Interviewer: What chemical problem does this site pose?

Designer: It mixes oily and charged surface. Its helices expose leucine, valine and isoleucine close to several glutamates, so a binder must cover hydrocarbon without stranding charges away from water. The target is a DUF2087 domain-containing protein from Sphingomonadaceae. All structures and outcomes here are computed, and none is measured.

Interviewer: The target sequence is: MYADELQQELLALDTVLQDREVNRNERATILIAECLGSGPMPGPEIIDRLHQLGFNRRHVGIRLERDRGGPWRRTDDGHYQLNP

The starting antibody Fv is: VH: EVQLVESGGGLVQPGGSLRLSCAASGLELYKHPMSWVRQAPGKGLEWVSVFITLSFTLNADSVKGRFTISRDNSKNTLYLQMNSLRAEDTAVYYCARQTRSQILDVWGQGTTVTVSS VL: DIQMTQSPSSLSASVGDRVTITCRASQSIGIYLNWYQQKPGKAPKLLIYAASNLQSGVPSRFSGSGSGTDFTLTISSLQPEDFAIYYCQESEDNSFQLTFGPGTKVDIK

Predicted complex (target, then binder):
Amino acid sequence: MYADELQQELLALDTVLQDREVNRNERATILIAECLGSGPMPGPEIIDRLHQLGFNRRHVGIRLERDRGGPWRRTDDGHYQLNP
Amino acid sequence: EVQLVESGGGLVQPGGSLRLSCAASGLELYKHPMSWVRQAPGKGLEWVSVFITLSFTLNADSVKGRFTISRDNSKNTLYLQMNSLRAEDTAVYYCARQTRSQILDVWGQGTTVTVSS
Amino acid sequence: DIQMTQSPSSLSASVGDRVTITCRASQSIGIYLNWYQQKPGKAPKLLIYAASNLQSGVPSRFSGSGSGTDFTLTISSLQPEDFAIYYCQESEDNSFQLTFGPGTKVDIK
């Protein structure tokens, strides 16, 4: 269970996204990018962090792969990293 | 070394439009939230808009529906499109890097917008 | 919305004086308060973050304190280059929106 500063920021951001009625797929993409803002992160950690916010684990996994090559990439060690 | 340079200010009539630019060097804009902050002549600082990540942005109520913040990662440049300008939008406009802890730790020099008949 | 006030709105002091500026938030913001210095014709510059942390490159004569609703910026021995306007800004992490205090002008007597 994550309770660190990043998790608090993710919760705050998702609260704003829900208030702005951002659709669930777009919310997931934005929150994944926020996880990656301070550096590379393993896929399982990203999935766990978003699941803690109420996202389905499979849905997060699908978003990670569907958006690969767009806002982020996967490195050899299984981490994800933002693209420029 | 780390610099933000605003441009695009000028004199414009009420109802007009301007686009401000903020070119960054020494930092990669896509990694950070970025804000526009303005200062009317003789007045204090007023937050205007933030680009948080990807395409998610927030605007102050005073500019909502009139101003649009955007970013071009290939040019490492932040923009503020200002439409339906009013006299009260007259100010120096600064761009600033916003940390995850909501601190503005890098500021540009500002660009002046004057809205007058 | 969080509203920020500062006192005094302006002050005059001599070089070498101890200067104290206060900032008050309309509700508790913990330690999430930043201070900026703005010299005439220049952009603001970060001085202090999270109430009491001195930004790199800022002289040690500057210090900050406080928590909750009441915060203080202190200049222990005013220098000629400290002639400026000082702004507080809340940095509570729930909204991504920023609120500045109205500023305190420090003039040389």

Designer: Numbering is sequential along each chain. Binder residues are marked heavy or light, and the others belong to the target. Each round alters the parent, the best design so far.

Interviewer: The first change is heavy Y30L, in CDR-H1, where tyrosine lies against Leu82, Asn83 and Pro84. What happens?

Designer: Predicted binding is greatly reduced, and the antibody cannot be placed reliably. Leucine is hydrophobic, but probably cannot replace the broad, flat ring against the target's tail.

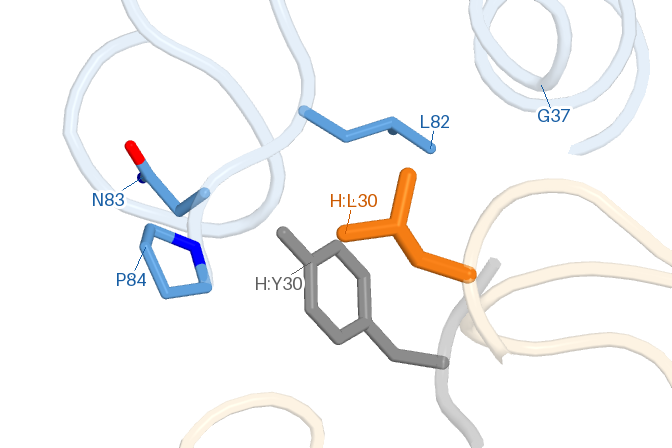
Heavy Y30L, with the old side chain gray, the new one orange, and target Gly37, Leu82, Asn83 and Pro84 blue. These views use one predicted model apiece and draw its polar contacts as dashes; the text follows the consensus of the predictions, so the two can differ.

Interviewer: What about heavy R100N with light F96Y? The CDR-H3 arginine forms salt bridges with Glu9 and Glu34 and meets Gly37, while the CDR-L3 phenylalanine covers Ala12 and Leu13.

Designer: The pair scores far below the parent, with no dependable structure. Losing the positive charge could hurt, as could bringing a hydroxyl onto an oily patch, but the effects cannot be separated.

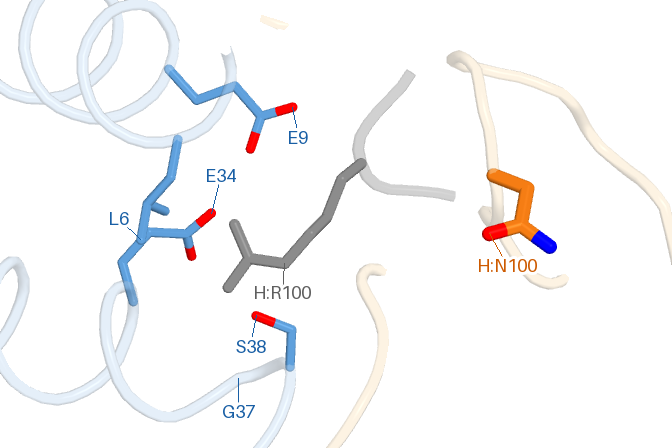
Heavy R100N, laid onto the parent's pose, near target Leu6, Glu9, Glu34, Gly37 and Ser38.

Interviewer: Heavy Y30G removes the side chain that rests on Leu82, Asn83 and Pro84. How does that fare?

Designer: It is expected to be a much weaker binder, and its placement is uncertain. Glycine offers the tail almost no surface and may also loosen the loop.

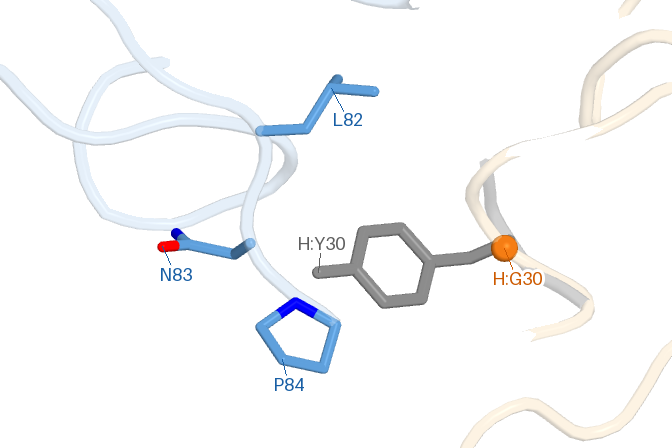
Heavy Y30G, laid onto the parent's pose, beside target Leu82, Asn83 and Pro84.

Interviewer: And heavy L58F with light D93N? The CDR-H2 leucine sits against Val16, and the CDR-L3 aspartate grazes Gln8 and Ala12.

Designer: That design is far inferior by the score and yields no trustworthy complex. Phenylalanine may be too bulky beside Val16, though this round isolates neither change.

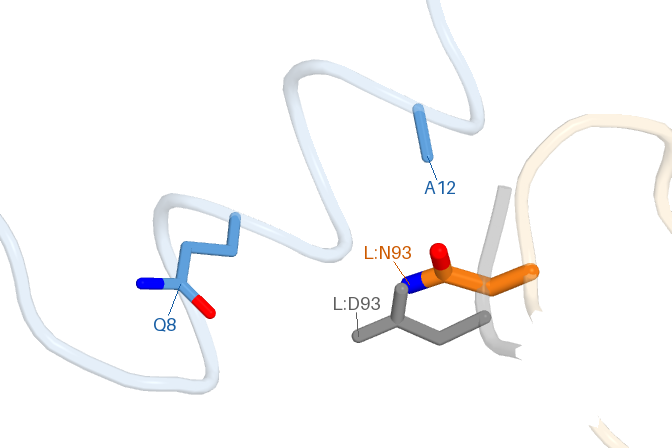
Light D93N, laid onto the parent's pose, near target Gln8 and Ala12.

Interviewer: Light F96S puts a small polar residue where the ring covers Ala12 and Leu13. What follows?

Designer: Predicted binding is sharply reduced, with no settled binding position. This change stands alone, so the position matters, probably because the ring shields a hydrophobic stretch of helix.

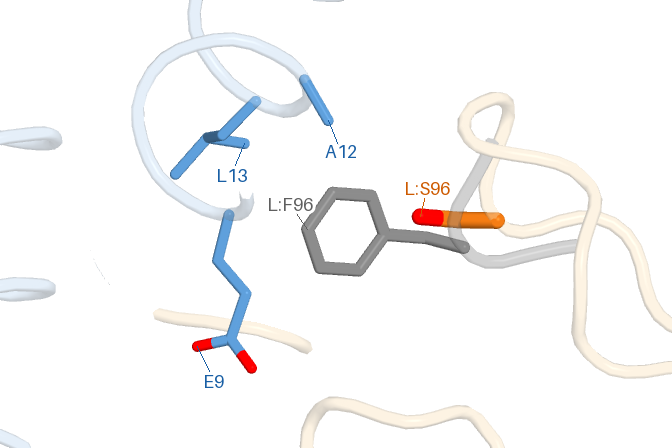
Light F96S, laid onto the parent's pose, beside target Glu9, Ala12 and Leu13.

Interviewer: Next is heavy T53R, in CDR-H2. The threonine only just reaches Ile30, Ala33 and Glu34.

Designer: It scores above the parent and replaces it. Arginine lies along all three residues and forms a salt bridge with Glu34, while heavy Arg100 gains a hydrogen bond to Ser38. A long hydrocarbon stem with a positive tip seems well suited to an oily patch bordered by acid.

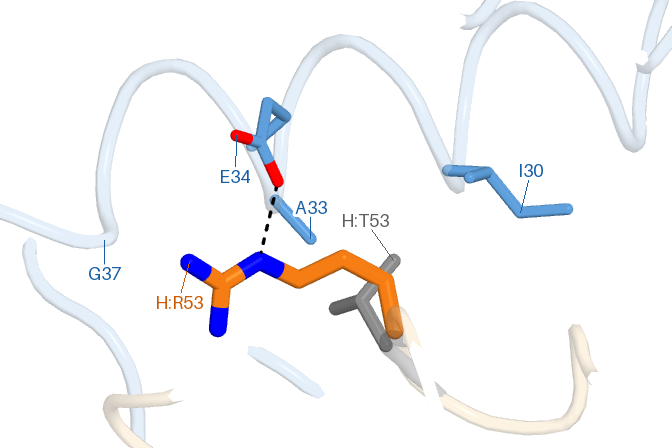
Heavy T53R with target Ile30, Ala33, Glu34 and Gly37.

Interviewer: How about heavy K31D with heavy S101N? The CDR-H1 lysine brushes Gly37, and the CDR-H3 serine hydrogen-bonds to Glu5.

Designer: The result is expected to be a far weaker binder, and its contacts cannot be trusted. Aspartate may be repelled by this acidic site, or asparagine may spoil the serine's hydrogen bond.

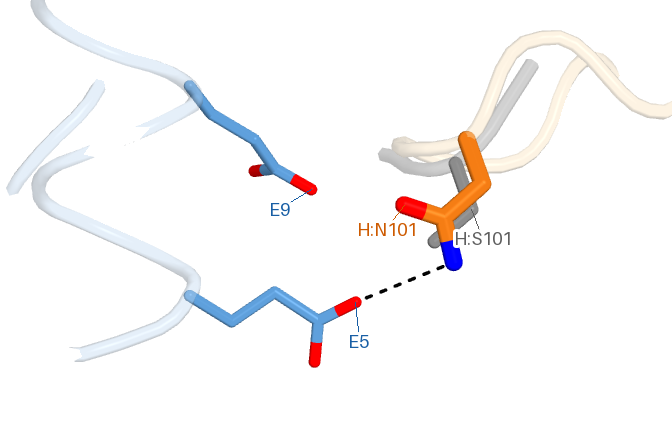
Heavy S101N with target Glu5 and Glu9.

Interviewer: Then come heavy L54F and light N94G. The CDR-H2 leucine covers Thr29, Ile30 and Ala33, and the CDR-L3 asparagine skims Ala12 and Val16.

Designer: Predicted binding is essentially unchanged, so the parent stays. Phenylalanine keeps those contacts and adds Pro71, and glycine still skims the same pair. Other contacts appear, including heavy Phe56 with Val22, but heavy Arg100 loses its salt bridge to Glu9. The gains and losses may cancel.

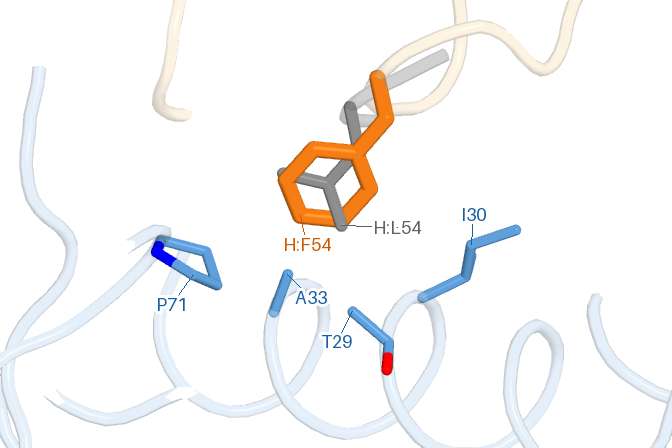
Heavy L54F with target Thr29, Ile30, Ala33 and Pro71.

Interviewer: What of heavy Y30H with heavy R53V? The tyrosine holds the tail from Leu82 to Pro84, and the arginine meets Ile30 and Ala33 and pairs with Glu34.

Designer: This scores far below the parent, without a reliable placement. Histidine is a smaller, more polar ring, and valine cannot form a salt bridge. Either could be responsible.

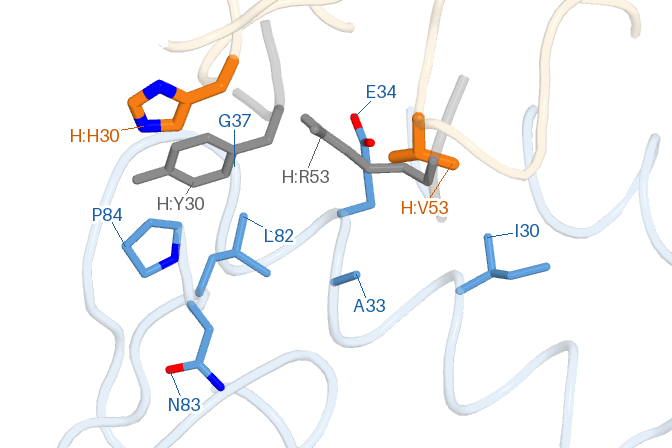
Heavy R53V and Y30H with target Ile30, Ala33, Glu34, Gly37, Leu82, Asn83 and Pro84.

Interviewer: Suppose heavy R53T comes with light F96G. The arginine spans Ile30, Ala33 and Glu34, and the phenylalanine now rests on Leu13.

Designer: Predicted binding is greatly reduced, and no convincing complex emerges. Threonine undoes the earlier gain, while glycine removes a ring that serine could not replace, so both probably contribute.

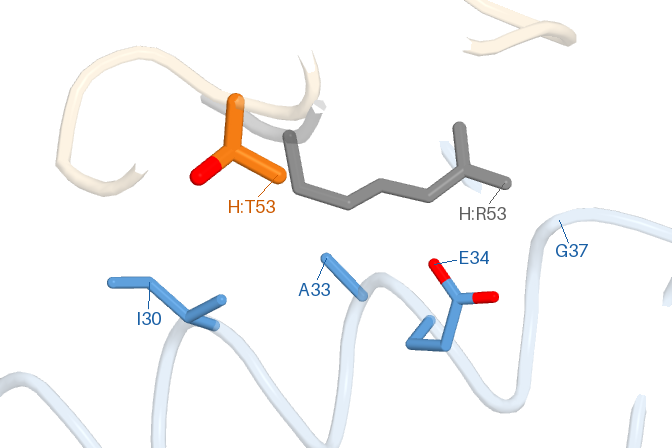
Heavy R53T, laid onto the parent's pose, near target Ile30, Ala33, Glu34 and Gly37.

Interviewer: Light Y32R, in CDR-L1, is paired with light S95T, in CDR-L3. Neither old residue touches the target consistently. What is predicted?

Designer: The pair is superior by the score, and both changes are carried forward. Threonine grazes Val16, while the new arginine has no steady partner. Light Phe96 gains contact with Glu9, and heavy Arg100 loses its salt bridge there. These contacts do not clearly explain the gain.

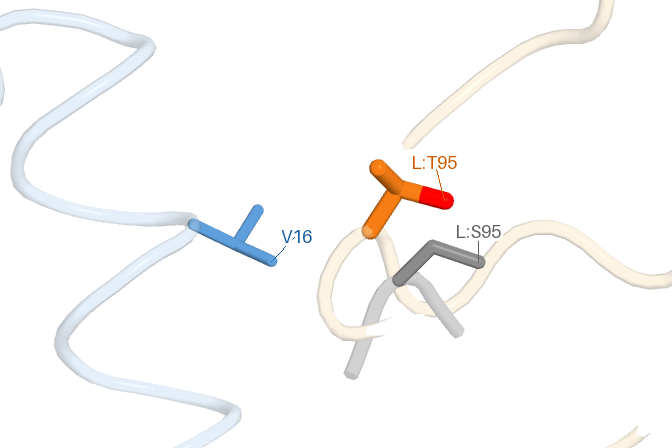
Light S95T with target Val16.

Interviewer: Heavy F56W enlarges a CDR-H2 ring that sits among Leu13, Val16, Leu17, Arg20 and Ile30. How does it do?

Designer: It is expected to be a much weaker binder, with no well-defined position on the target. Phenylalanine probably fills this hollow between helices already, leaving too little room for tryptophan.

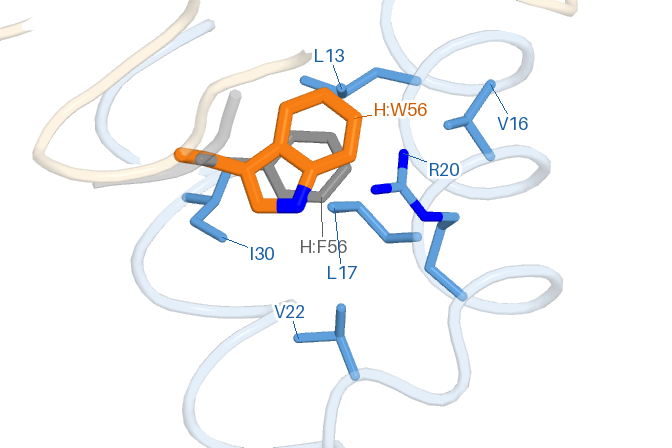
Heavy F56W with target Leu13, Val16, Leu17, Arg20, Val22 and Ile30.

Interviewer: And heavy K31L with light D93N? The lysine brushes Gly37, and the aspartate now has no stable contact.

Designer: Predicted binding is improved, making this the parent. Leucine lightly touches Gly37 and Leu82, while asparagine makes no lasting contact. Extra hydrophobic surface or one less negative charge could help. Since light D93N is tolerated here, heavy L58F looks the likelier cause of their earlier joint loss, although the parent differs.

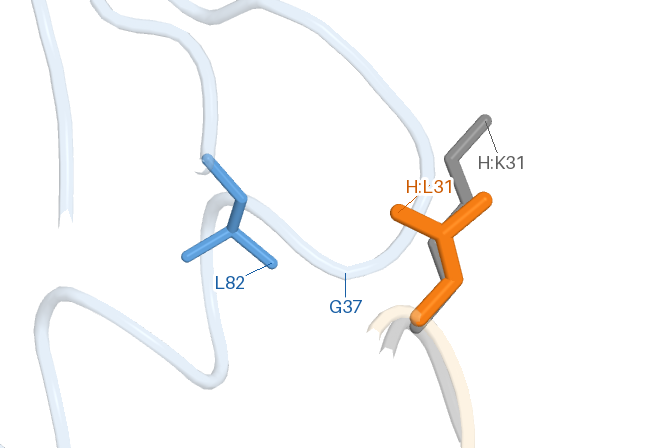
Heavy K31L with target Gly37 and Leu82.

Interviewer: Heavy Y30R puts a long, charged side chain where tyrosine meets Leu82, Asn83 and Pro84. What happens?

Designer: It is far inferior by the score. Arginine keeps only Pro84. Heavy Ile52, Leu58 and Asn73 also lose Leu13, Val16 and Pro84, respectively. Heavy Ser55 gains a hydrogen bond to Glu26 and heavy Arg100 regains its Glu9 salt bridge, but these apparently cannot repay the lost packing.

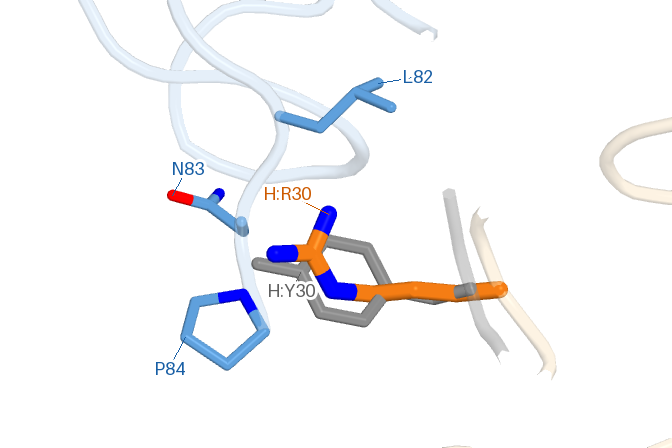
Heavy Y30R with target Leu82, Asn83 and Pro84.

Interviewer: Consider heavy R53H with heavy Q102H. The arginine lies along Ile30 and Ala33 and pairs with Glu34, while the CDR-H3 glutamine just reaches Glu9.

Designer: That scores far below the parent. Heavy His53 loses Ile30 and trades the Glu34 salt bridge for a hydrogen bond. Heavy His102 hydrogen-bonds to Glu9, but heavy Ser101 loses its backbone bond there. Mostly neutral histidine may be a poor substitute for arginine, though neither change is isolated.

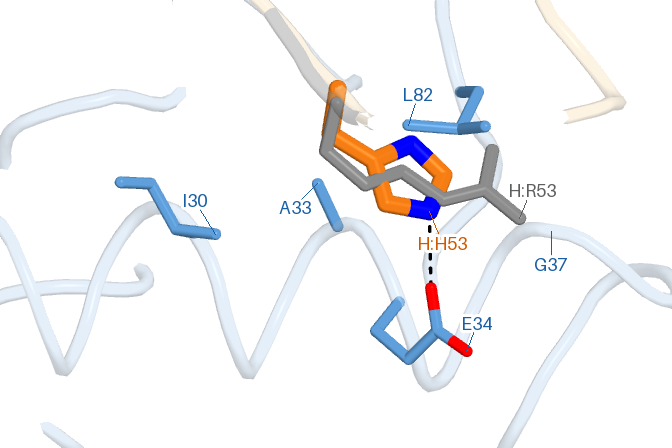
Heavy R53H with target Ile30, Ala33, Glu34, Gly37 and Leu82.

Interviewer: Heavy P33K replaces a CDR-H1 proline that has no regular contact with the target. How does it fare?

Designer: It is expected to be a stronger binder and becomes the parent. Lysine forms salt bridges with both Glu9 and Glu34, and heavy Gln102 gains a hydrogen bond to Glu9. The amine probably offsets two neighboring negative charges beyond proline's reach.

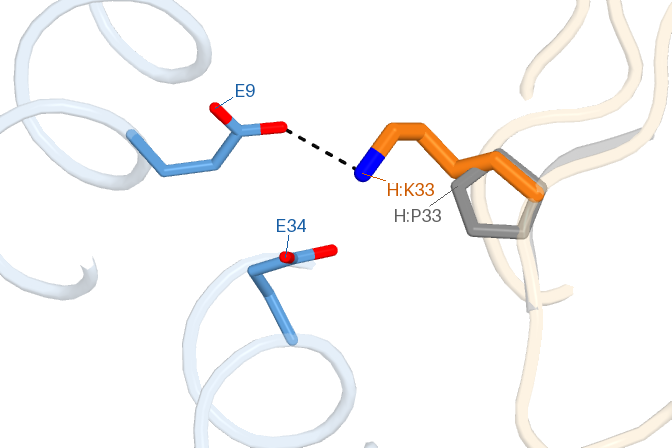
Heavy P33K with target Glu9 and Glu34.

Interviewer: What about light N94S with light F96K? The asparagine skims Ala12 and Val16, and the phenylalanine now covers Glu9, Ala12, Leu13 and Val16.

Designer: Predicted binding is reduced. Serine grazes only Ala12, lysine keeps only Val16, and heavy Ser101 loses its backbone bond to Glu9. The lysine finds no salt bridge, and the missing ring is the likelier cause, given light F96S.

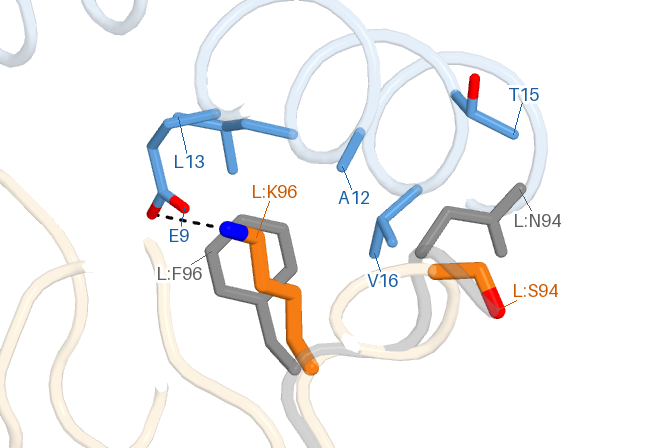
Light F96K and N94S with target Glu9, Ala12, Leu13, Thr15 and Val16.

Interviewer: Light T95E introduces an acid where threonine brushes Val16. What is the result?

Designer: It scores about level with the parent, which stays. Glutamate makes the same faint contact, so its charge probably remains in water at the rim.

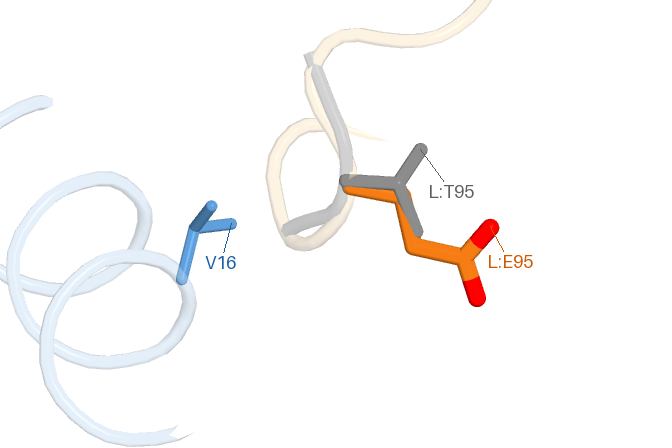
Light T95E with target Val16.

Interviewer: Which design is best overall?

Designer: The one from the heavy P33K round. It carries heavy K31L, P33K and T53R with light Y32R, D93N and S95T. It scores far above the starting design, and its interface is predicted with confidence.

Its sequence is: VH: EVQLVESGGGLVQPGGSLRLSCAASGLELYLHKMSWVRQAPGKGLEWVSVFIRLSFTLNADSVKGRFTISRDNSKNTLYLQMNSLRAEDTAVYYCARQTRSQILDVWGQGTTVTVSS VL: DIQMTQSPSSLSASVGDRVTITCRASQSIGIRLNWYQQKPGKAPKLLIYAASNLQSGVPSRFSGSGSGTDFTLTISSLQPEDFAIYYCQESENNTFQLTFGPGTKVDIK

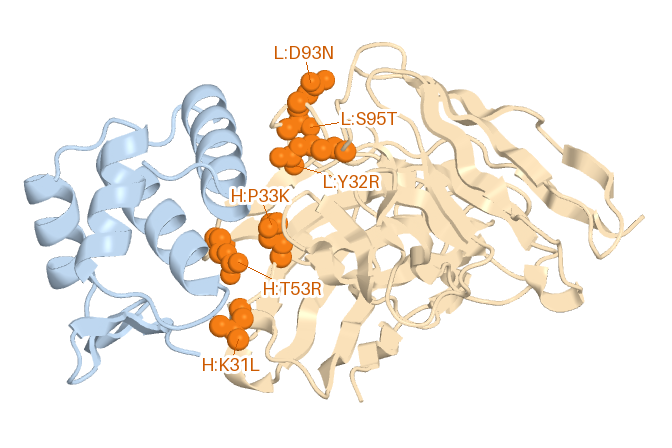
The final complex, with the target pale blue, the binder pale orange, and side chains that differ from the start as orange spheres.

Interviewer: So what does this target want from a binder?

Designer: The predictions favor closely fitted aromatic rings in three places: heavy Tyr30 on the target's tail, heavy Phe56 among Leu13, Val16, Leu17 and Ile30, and light Phe96 over Ala12 and Leu13. Heavy Leu31, Ile52, Leu54 and Leu58 extend that hydrophobic cover.

They also favor long, positive side chains that can reach the glutamates, with heavy Lys33 bridging Glu9 and Glu34 and heavy Arg53 pairing with Glu34. Heavy Arg100, Ser101 and Gln102 add hydrogen bonds to Ser38, Glu5 and Glu9.

They argue against replacing heavy Tyr30 or light Phe96 with small or charged residues, enlarging heavy Phe56 to tryptophan, or giving up heavy Arg53. Positive charge appears most useful where it meets an acid and leaves the aromatic packing intact.